Designing a minibinder against an NYN domain-containing protein

The target, an NYN domain-containing protein from Candidatus Aminicenantes bacterium: MPYLIDGNNLIGSVSDFSQHDPRSRRDLLGQLWLFQRTTRSRLAVVFDGPDDPELMAECRQWPKFELYFARPGEKADEVLLALIQKSKQPGTIILVTSDRELQAKGRLKGVKLLTSQEFARRLKKILKEKRKARELYKPRFAASPLETKIWLETLTKK

The starting binder, 91 residues long: GRSERLEILFERLGLSPDSVEDLVAAMEFLFELLENYAKENPDVARRRPGLFRRVQDRIDAFSSYADVDNVDFLAAAIERVLDDFDEIVNP

Backbone model:
Amino acid sequence: MPYLIDGNNLIGSVSDFSQHDPRSRRDLLGQLWLFQRTTRSRLAVVFDGPDDPELMAECRQWPKFELYFARPGEKADEVLLALIQKSKQPGTIILVTSDRELQAKGRLKGVKLLTSQEFARRLKKILKEKRKARELYKPRFAASPLETKIWLETLTKK
Amino acid sequence: GRSERLEILFERLGLSPDSVEDLVAAMEFLFELLENYAKENPDVARRRPGLFRRVQDRIDAFSSYADVDNVDFLAAAIERVLDDFDEIVNP
Repeated sequence: MPYLIDGNNLIGSVSDFSQHDPRSRRDLLGQLWLFQRTTRSRLAVVFDGPDDPELMAECRQWPKFELYFARPGEKADEVLLALIQKSKQPGTIILVTSDRELQAKGRLKGVKLLTSQEFARRLKKILKEKRKARELYKPRFAASPLETKIWLETLTKK
Repeated sequence: GRSERLEILFERLGLSPDSVEDLVAAMEFLFELLENYAKENPDVARRRPGLFRRVQDRIDAFSSYADVDNVDFLAAAIERVLDDFDEIVNP
């Protein structure tokens, strides 16, 4: 089933950081890519503009993953609704947003709905499972507390 | 180019930054360094809890980049984690 994600709304539900921090969008996209790889679902993510050519270039390499930015004078809601309108099977779309007006418009077009909070809980569950699996894996390299101090003195600028 | 820090990391571990397997091993090592640092410096997590969680989440998501089999993406992700270490250690 394809997920269609209101990117700016989702950032507000998952991040302790400002949605204006460019690192927040990149971090979210990395987590969404993990979600795609785990569920094998098709994803499309829409942000308000301006576009970010570096992020677009990175995500272009990700199969079944699409990234859209609204054009100047356009809002992300308009891009989301246009993507729904193009679908021949809107009942297979899961629109991810907590914006009530967008939910109402999407429901009228026949999509399934998921709030950003509900999606964020699913995303956190996947991240937690990956962390648990990694913690059970014996790493190829280890460091004592003293070795850690020496490594960090080497790897940080100050 | 690749930073001097990344070159030192791979040189000292005896790893190649052109190997996906070695890039994954290097990231797993950075995760161990972060965990050890947090155990020895609990005040840091209390001072910057959002930064710490962001770094952990980035490391947890790293495996999704390895599926693309792109050494440049993996190396760039490692560079971003090294930048986060700067913020954690030298706030």

The site has two main regions. One is a helical face bearing the target's W33, L34 and W62 among many charged residues, including D27, R37, R131 and R134. The other runs from a loop containing F141 and A143 into a helix carrying W151, L152 and L155. Binder helices 1 and 2 lie mostly against this second region, helix 4 lies against the first, and helix 5 reaches both.

Every structure and outcome here is computed, and none comes from a binding experiment. Each trial edits the binder and is compared with the baseline, the best design up to that point.

1. What happens with E32K + D60S, in helices 2 and 4? Result: the design ranks worse. The binder's D60 forms salt bridges with the target's R131 and R134, whereas the small, neutral serine only grazes that patch. At position 32, contact shifts from the target's A142 to P139. Lost charge pairing, or a lysine added near a basic surface, could explain the drop, but the trial cannot separate them. Neither edit is kept.

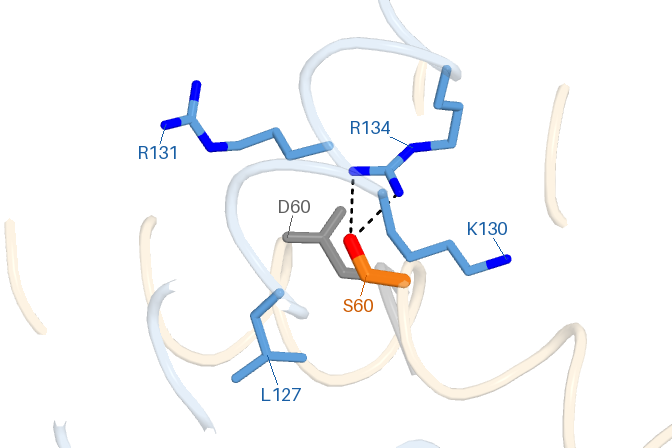
D60S beside the target's L127, K130, R131 and R134, with the old side chain in gray, the new one in orange and target residues in blue. Throughout, dashed lines are the polar contacts of just the one model drawn; the text counts only contacts that most of the models share.

2. How does the binder fare with D22I + F29Y, both in helix 2? Result: it scores far below the baseline, and no reliable bound structure emerges. In the baseline, the binder's D22 pairs with the target's R140, and F29 nestles against the target's F141, A143 and W151. Isoleucine cannot form that salt bridge, and tyrosine brings a hydroxyl into a largely nonpolar spot. Either could be costly, and both are discarded.

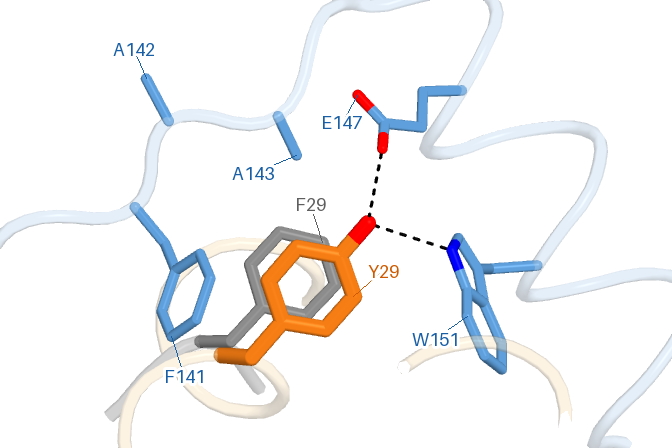
F29Y with the target's F141, A142, A143, E147 and W151.

3. What if the pair is F29Y + R58Y? Result: again the design ranks far worse, with no dependable placement on the target. R58, in binder helix 4, normally forms a salt bridge with the target's D27, which tyrosine cannot replace. Suspicion falls on F29Y as the edit shared with trial 2, although each time its partner also removes a charge pair. The baseline stands.

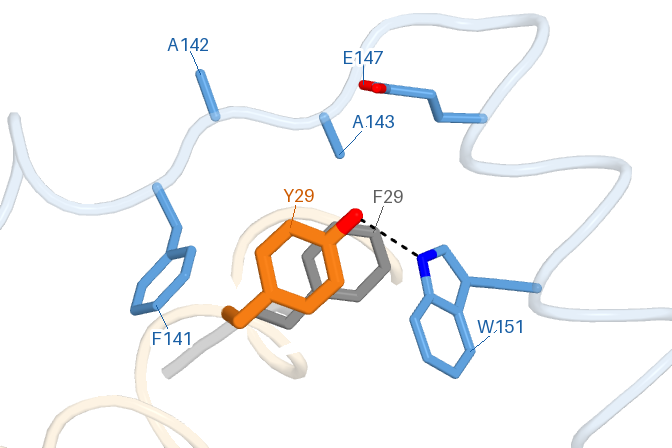
F29Y and the surrounding target residues F141, A142, A143, E147 and W151.

4. Where does F29W + S63I, in helices 2 and 4, leave the design? Result: it underperforms in silico by a wide margin, and its binding geometry is uncertain. The binder's S63 only brushes the target's L34 and K130, so it has little contact to lose, though isoleucine might crowd them. Taken with the tyrosine trials, this suggests that the space by the target's F141 and W151 fits phenylalanine better than a larger side chain. Both edits are dropped.

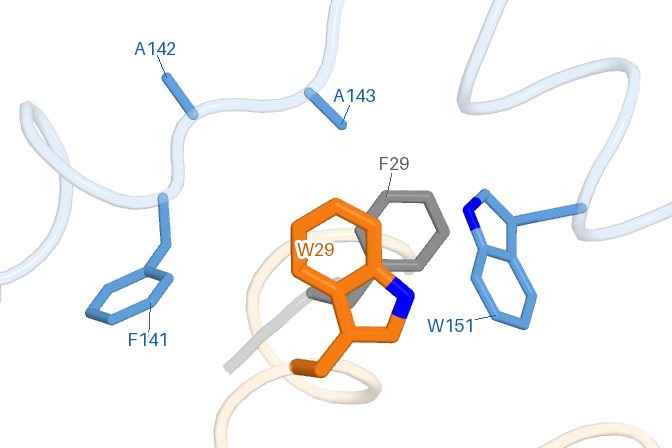
F29W next to the target's F141, A142, A143 and W151.

5. What follows from E28D + L51I, also in helices 2 and 4? Result: the ranking is essentially unchanged. The binder's E28 rests against the target's Y137, while the shorter aspartate gives up that contact and just reaches R134. L51 only skims the target's F17, and isoleucine makes no lasting contact. These appear to be minor contacts in this design, and the baseline is retained.

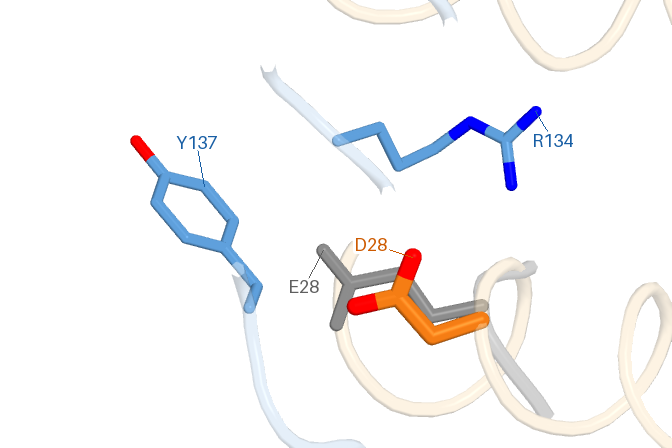
E28D near the target's R134 and Y137.

6. How does E28M + V68Y, in the same two helices, compare? Result: predicted affinity decreases, and the complex cannot be modelled with confidence. Methionine removes a negative charge near the target's R134. Tyrosine puts a large ring where the binder's compact V68 meets the target's W33. Crowding or lost attraction is plausible, but without a trustworthy structure the cause stays open. Neither edit is adopted.

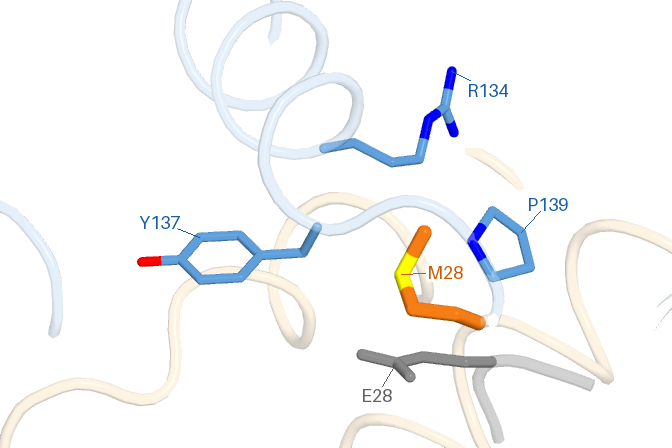
E28M with the target's R134, Y137 and P139.

7. What is the effect of D60L + A76R, in helices 4 and 5? Result: the design scores far above the baseline. Leucine gives up the salt bridges to the target's R131 and R134 and lies against K130 and R131. Lysine and arginine have long hydrocarbon stems, which may suit a nonpolar partner that the serine of trial 1 could not provide. The target's R134 now pairs with the binder's E35 and makes a backbone hydrogen bond with E28. R76 comes just within reach of the target's acidic E54 and E58, where alanine had no stable contact. Either edit may contribute, and both enter the new baseline.

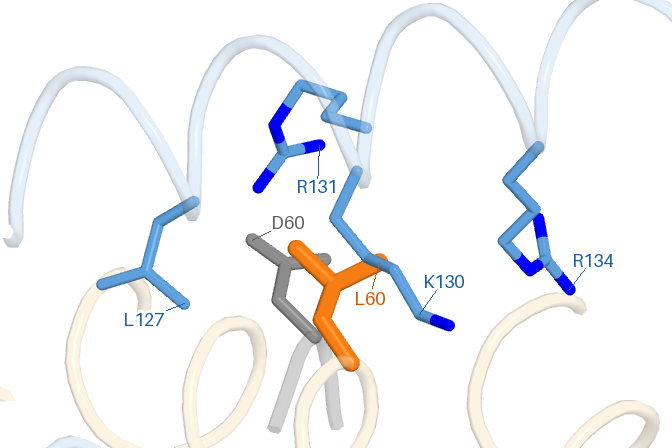
D60L among the target's L127, K130, R131 and R134.

8. What comes of L33T + N90I, in helix 2 and the final loop? Result: predicted affinity decreases sharply. The binder's L33 sits against the target's T148 and W151, but the smaller, more polar threonine touches L152 instead. Isoleucine at position 90 loses asparagine's hydrogen bond to the target's T156 and finds no replacement. A poorer fit beside W151 is a likely factor, though the lost bond may matter too. The baseline is unchanged.

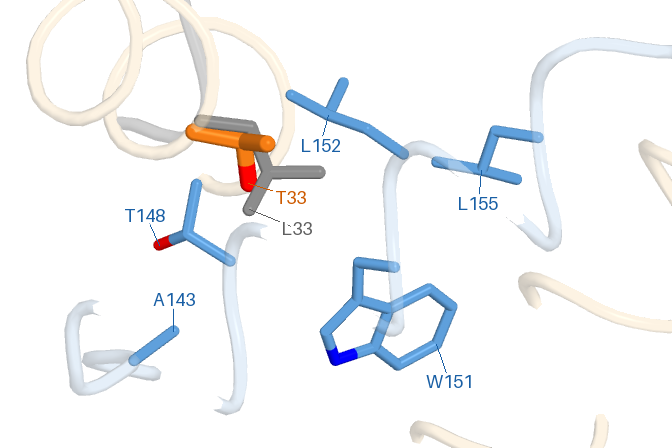
L33T with the target's A143, T148, W151, L152 and L155.

9. How does E35K + D86S, in helices 2 and 5, perform? Result: it underperforms in silico. Reversing the charge at binder position 35 ends the salt bridge to the target's R134, and the lysine has no regular partner. Serine at 86 still touches the target's T156, as aspartate does. The contacts point more toward the charge reversal, though D86S is not cleared. Both edits are set aside.

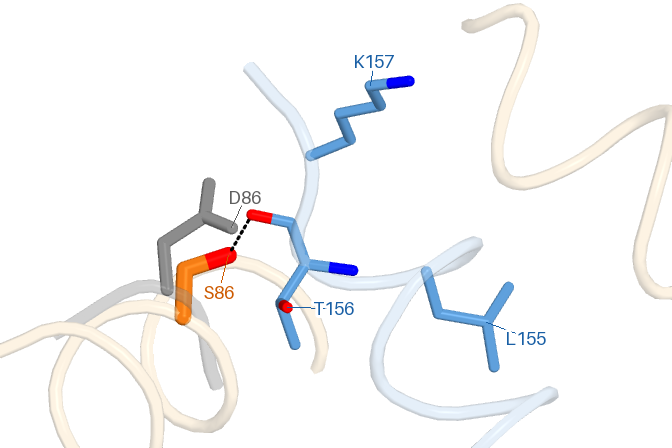
D86S beside the target's L155, T156 and K157.

10. What does L33A + R54E, in helices 2 and 4, do? Result: the design ranks far worse, and the prediction settles on no credible binding arrangement. The binder's R54 forms salt bridges with the target's D21 and D27, hydrogen-bonds to S24 and leans on D16 and F17. Glutamate would face those acids with a like charge, while alanine at 33 would leave a gap beside the target's W151. Both are plausible liabilities, and neither is kept.

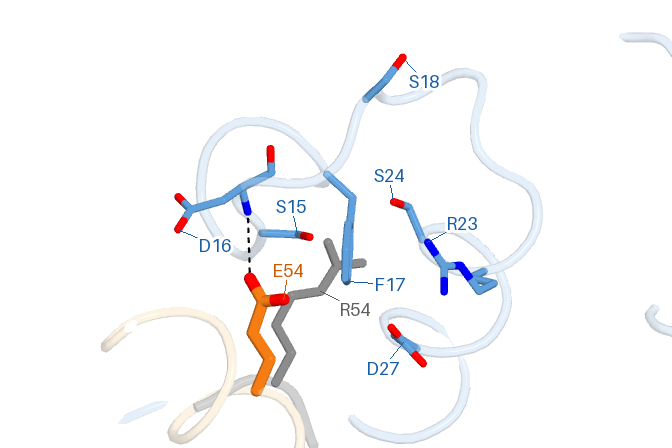
R54E with the target's S15, D16, F17, S18, R23, S24 and D27.

11. And what of L9D + R54M, in helices 1 and 4? Result: the design falls far below the baseline, and the binder shifts on the target. Aspartate at 9 abandons leucine's contacts with the target's W151 and L155, as might be expected of a charge facing a greasy surface. Methionine at 54 touches the target's F17, R26 and D27 but cannot reproduce arginine's salt bridges. Both regions of the site lose interactions, so the blame cannot be assigned. The baseline holds.

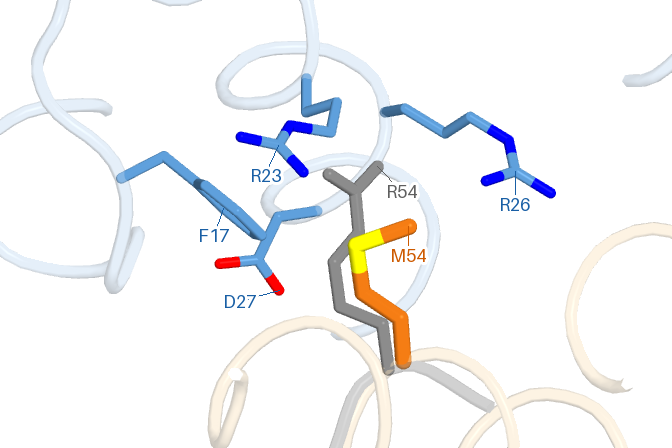
R54M near the target's F17, R23, R26 and D27, with the old binder laid onto the new pose.

12. How does the design respond to E32D + L60D, in helices 2 and 4? Result: there is a large decrease in predicted affinity. Aspartate at 60 recovers its salt bridges with the target's R131 and R134, while the binder's E28 and E35 lose their bonds to R134. D32 gains a hydrogen bond to the backbone of the target's A143, which glutamate only skirts. Since R76 is still present, this supports a role for leucine in the gain of trial 7, although E32D clouds the comparison. New salt bridges do not guarantee a better design, and these edits are dropped.

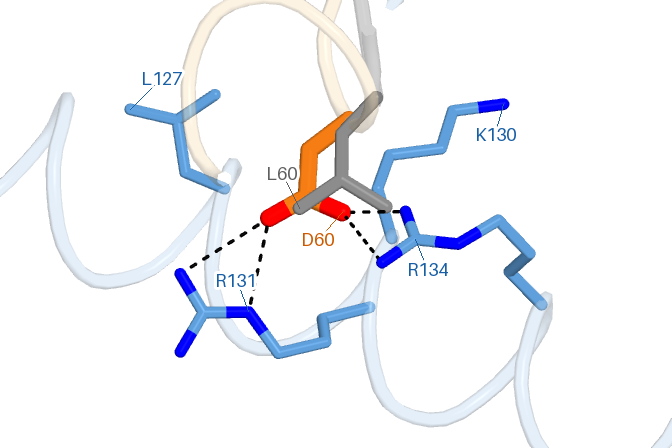
L60D facing the target's L127, K130, R131 and R134.

13. What changes with R5L + A25M, in helices 1 and 2? Result: the design scores below the baseline. Leucine at 5 still touches the target's L155 but cannot make arginine's hydrogen bond to its backbone. Methionine at 25 lies against the target's R140 and F141, which alanine hardly reaches, yet the binder's D22 loses its salt bridge to R140. The added nonpolar contact apparently fails to repay the polar losses. Neither edit goes forward.

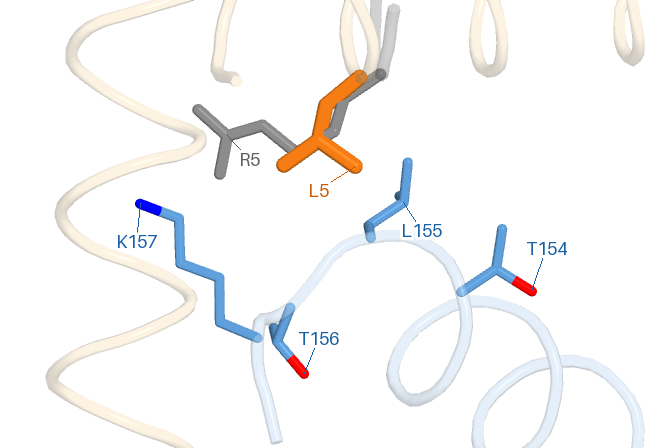
R5L with the target's T154, L155, T156 and K157.

14. How does N36H + D86Q, in helices 2 and 5, turn out? Result: it ranks worse. The binder's N36 hydrogen-bonds to the target's T148 and to the backbone of A143. Histidine stays against T148 but makes neither bond, perhaps because its ring cannot match the amide's geometry. Glutamine at 86 preserves contact with the target's T156, so the visible loss is mainly at 36, though the lost charge at 86 could also count. The baseline remains.

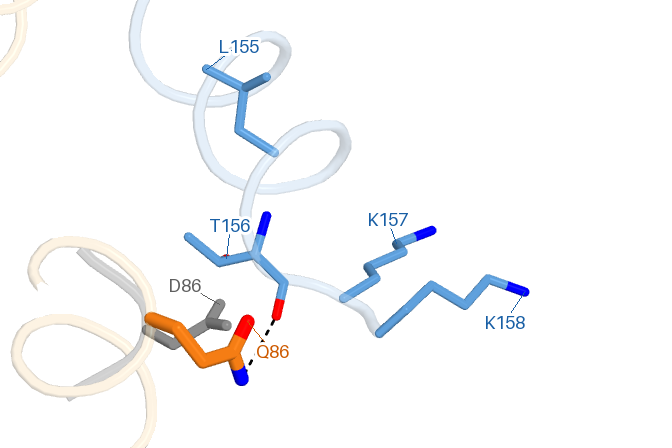
D86Q beside the target's L155, T156, K157 and K158.

15. What happens with E28D + A61V, in helices 2 and 4? Result: the design outperforms the baseline in silico. Alanine at 61 touches the target's L34, and valine extends that contact to G30 and Q31, probably filling spare room against the helix. D28 keeps the backbone hydrogen bond with the target's R134 and adds a salt bridge to it, as the binder's E35 lets go. It also hydrogen-bonds to the target's Y137. E28D showed no benefit in trial 5, but it had a different partner and baseline there, so valine cannot take sole credit. Both edits join the baseline.

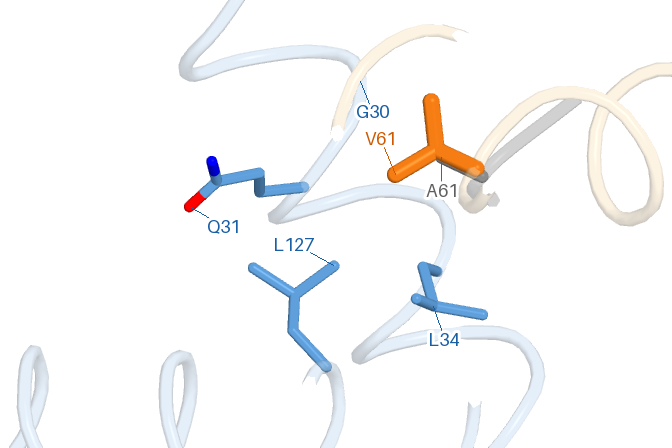
A61V with the target's G30, Q31, L34 and L127.

16. Where does S64A + D86T, in helices 4 and 5, land? Result: it scores about level with the baseline. Alanine at 64 keeps the backbone hydrogen bond with the target's W33 and the contacts with L34 and R37, so the serine hydroxyl seems dispensable. Threonine at 86 meets the target's T156 as aspartate does. The binder's R5 and R54 lose some contacts, with no clear net effect. The edits are not carried forward.

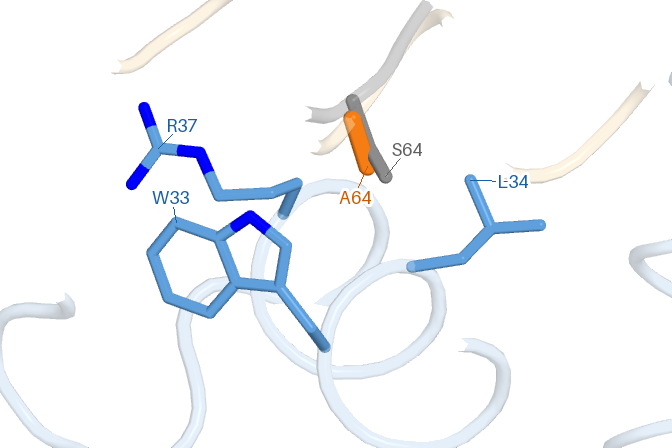
S64A against the target's W33, L34 and R37.

The best design overall comes from trial 15 and carries E28D + D60L + A61V + A76R. It ranks far better than the start, and its interface is predicted with confidence, with the binder's R76 now forming a salt bridge to the target's E58.

The final binder: GRSERLEILFERLGLSPDSVEDLVAAMDFLFELLENYAKENPDVARRRPGLFRRVQDRILVFSSYADVDNVDFLARAIERVLDDFDEIVNP

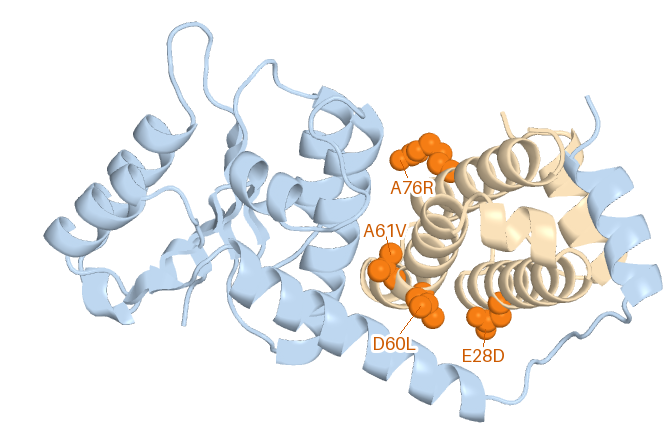
The whole final complex, with the target in pale blue, the binder in pale orange and side chains that differ from the start as orange spheres.

What does this target want from a binder? Because the edits come in pairs, each preference is an inference. Around the target's F141, W151 and L155, the predictions favor well-fitted nonpolar side chains: leucine at binder positions 9 and 33 and phenylalanine at 29. Along helix 4, they favor leucine at 60 against the stems of the target's K130, R131 and R134, and valine at 61 by G30, Q31 and L34. Position 64 accepts serine or alanine, and 86 tolerates threonine.

The favored polar contacts are arginine at binder position 54 for the target's D21 and D27, asparagine at 36 for A143 and T148, and aspartate at 28 for R134 and Y137. The best design also retains R5, D22 and R58 and adds R76. The predictions argue against larger rings at 29, smaller or polar residues at 9 and 33, loss of the positive charge at 54, and lysine at 32 or 35. They also disfavor aspartate at 60, however inviting the target's nearby arginines look.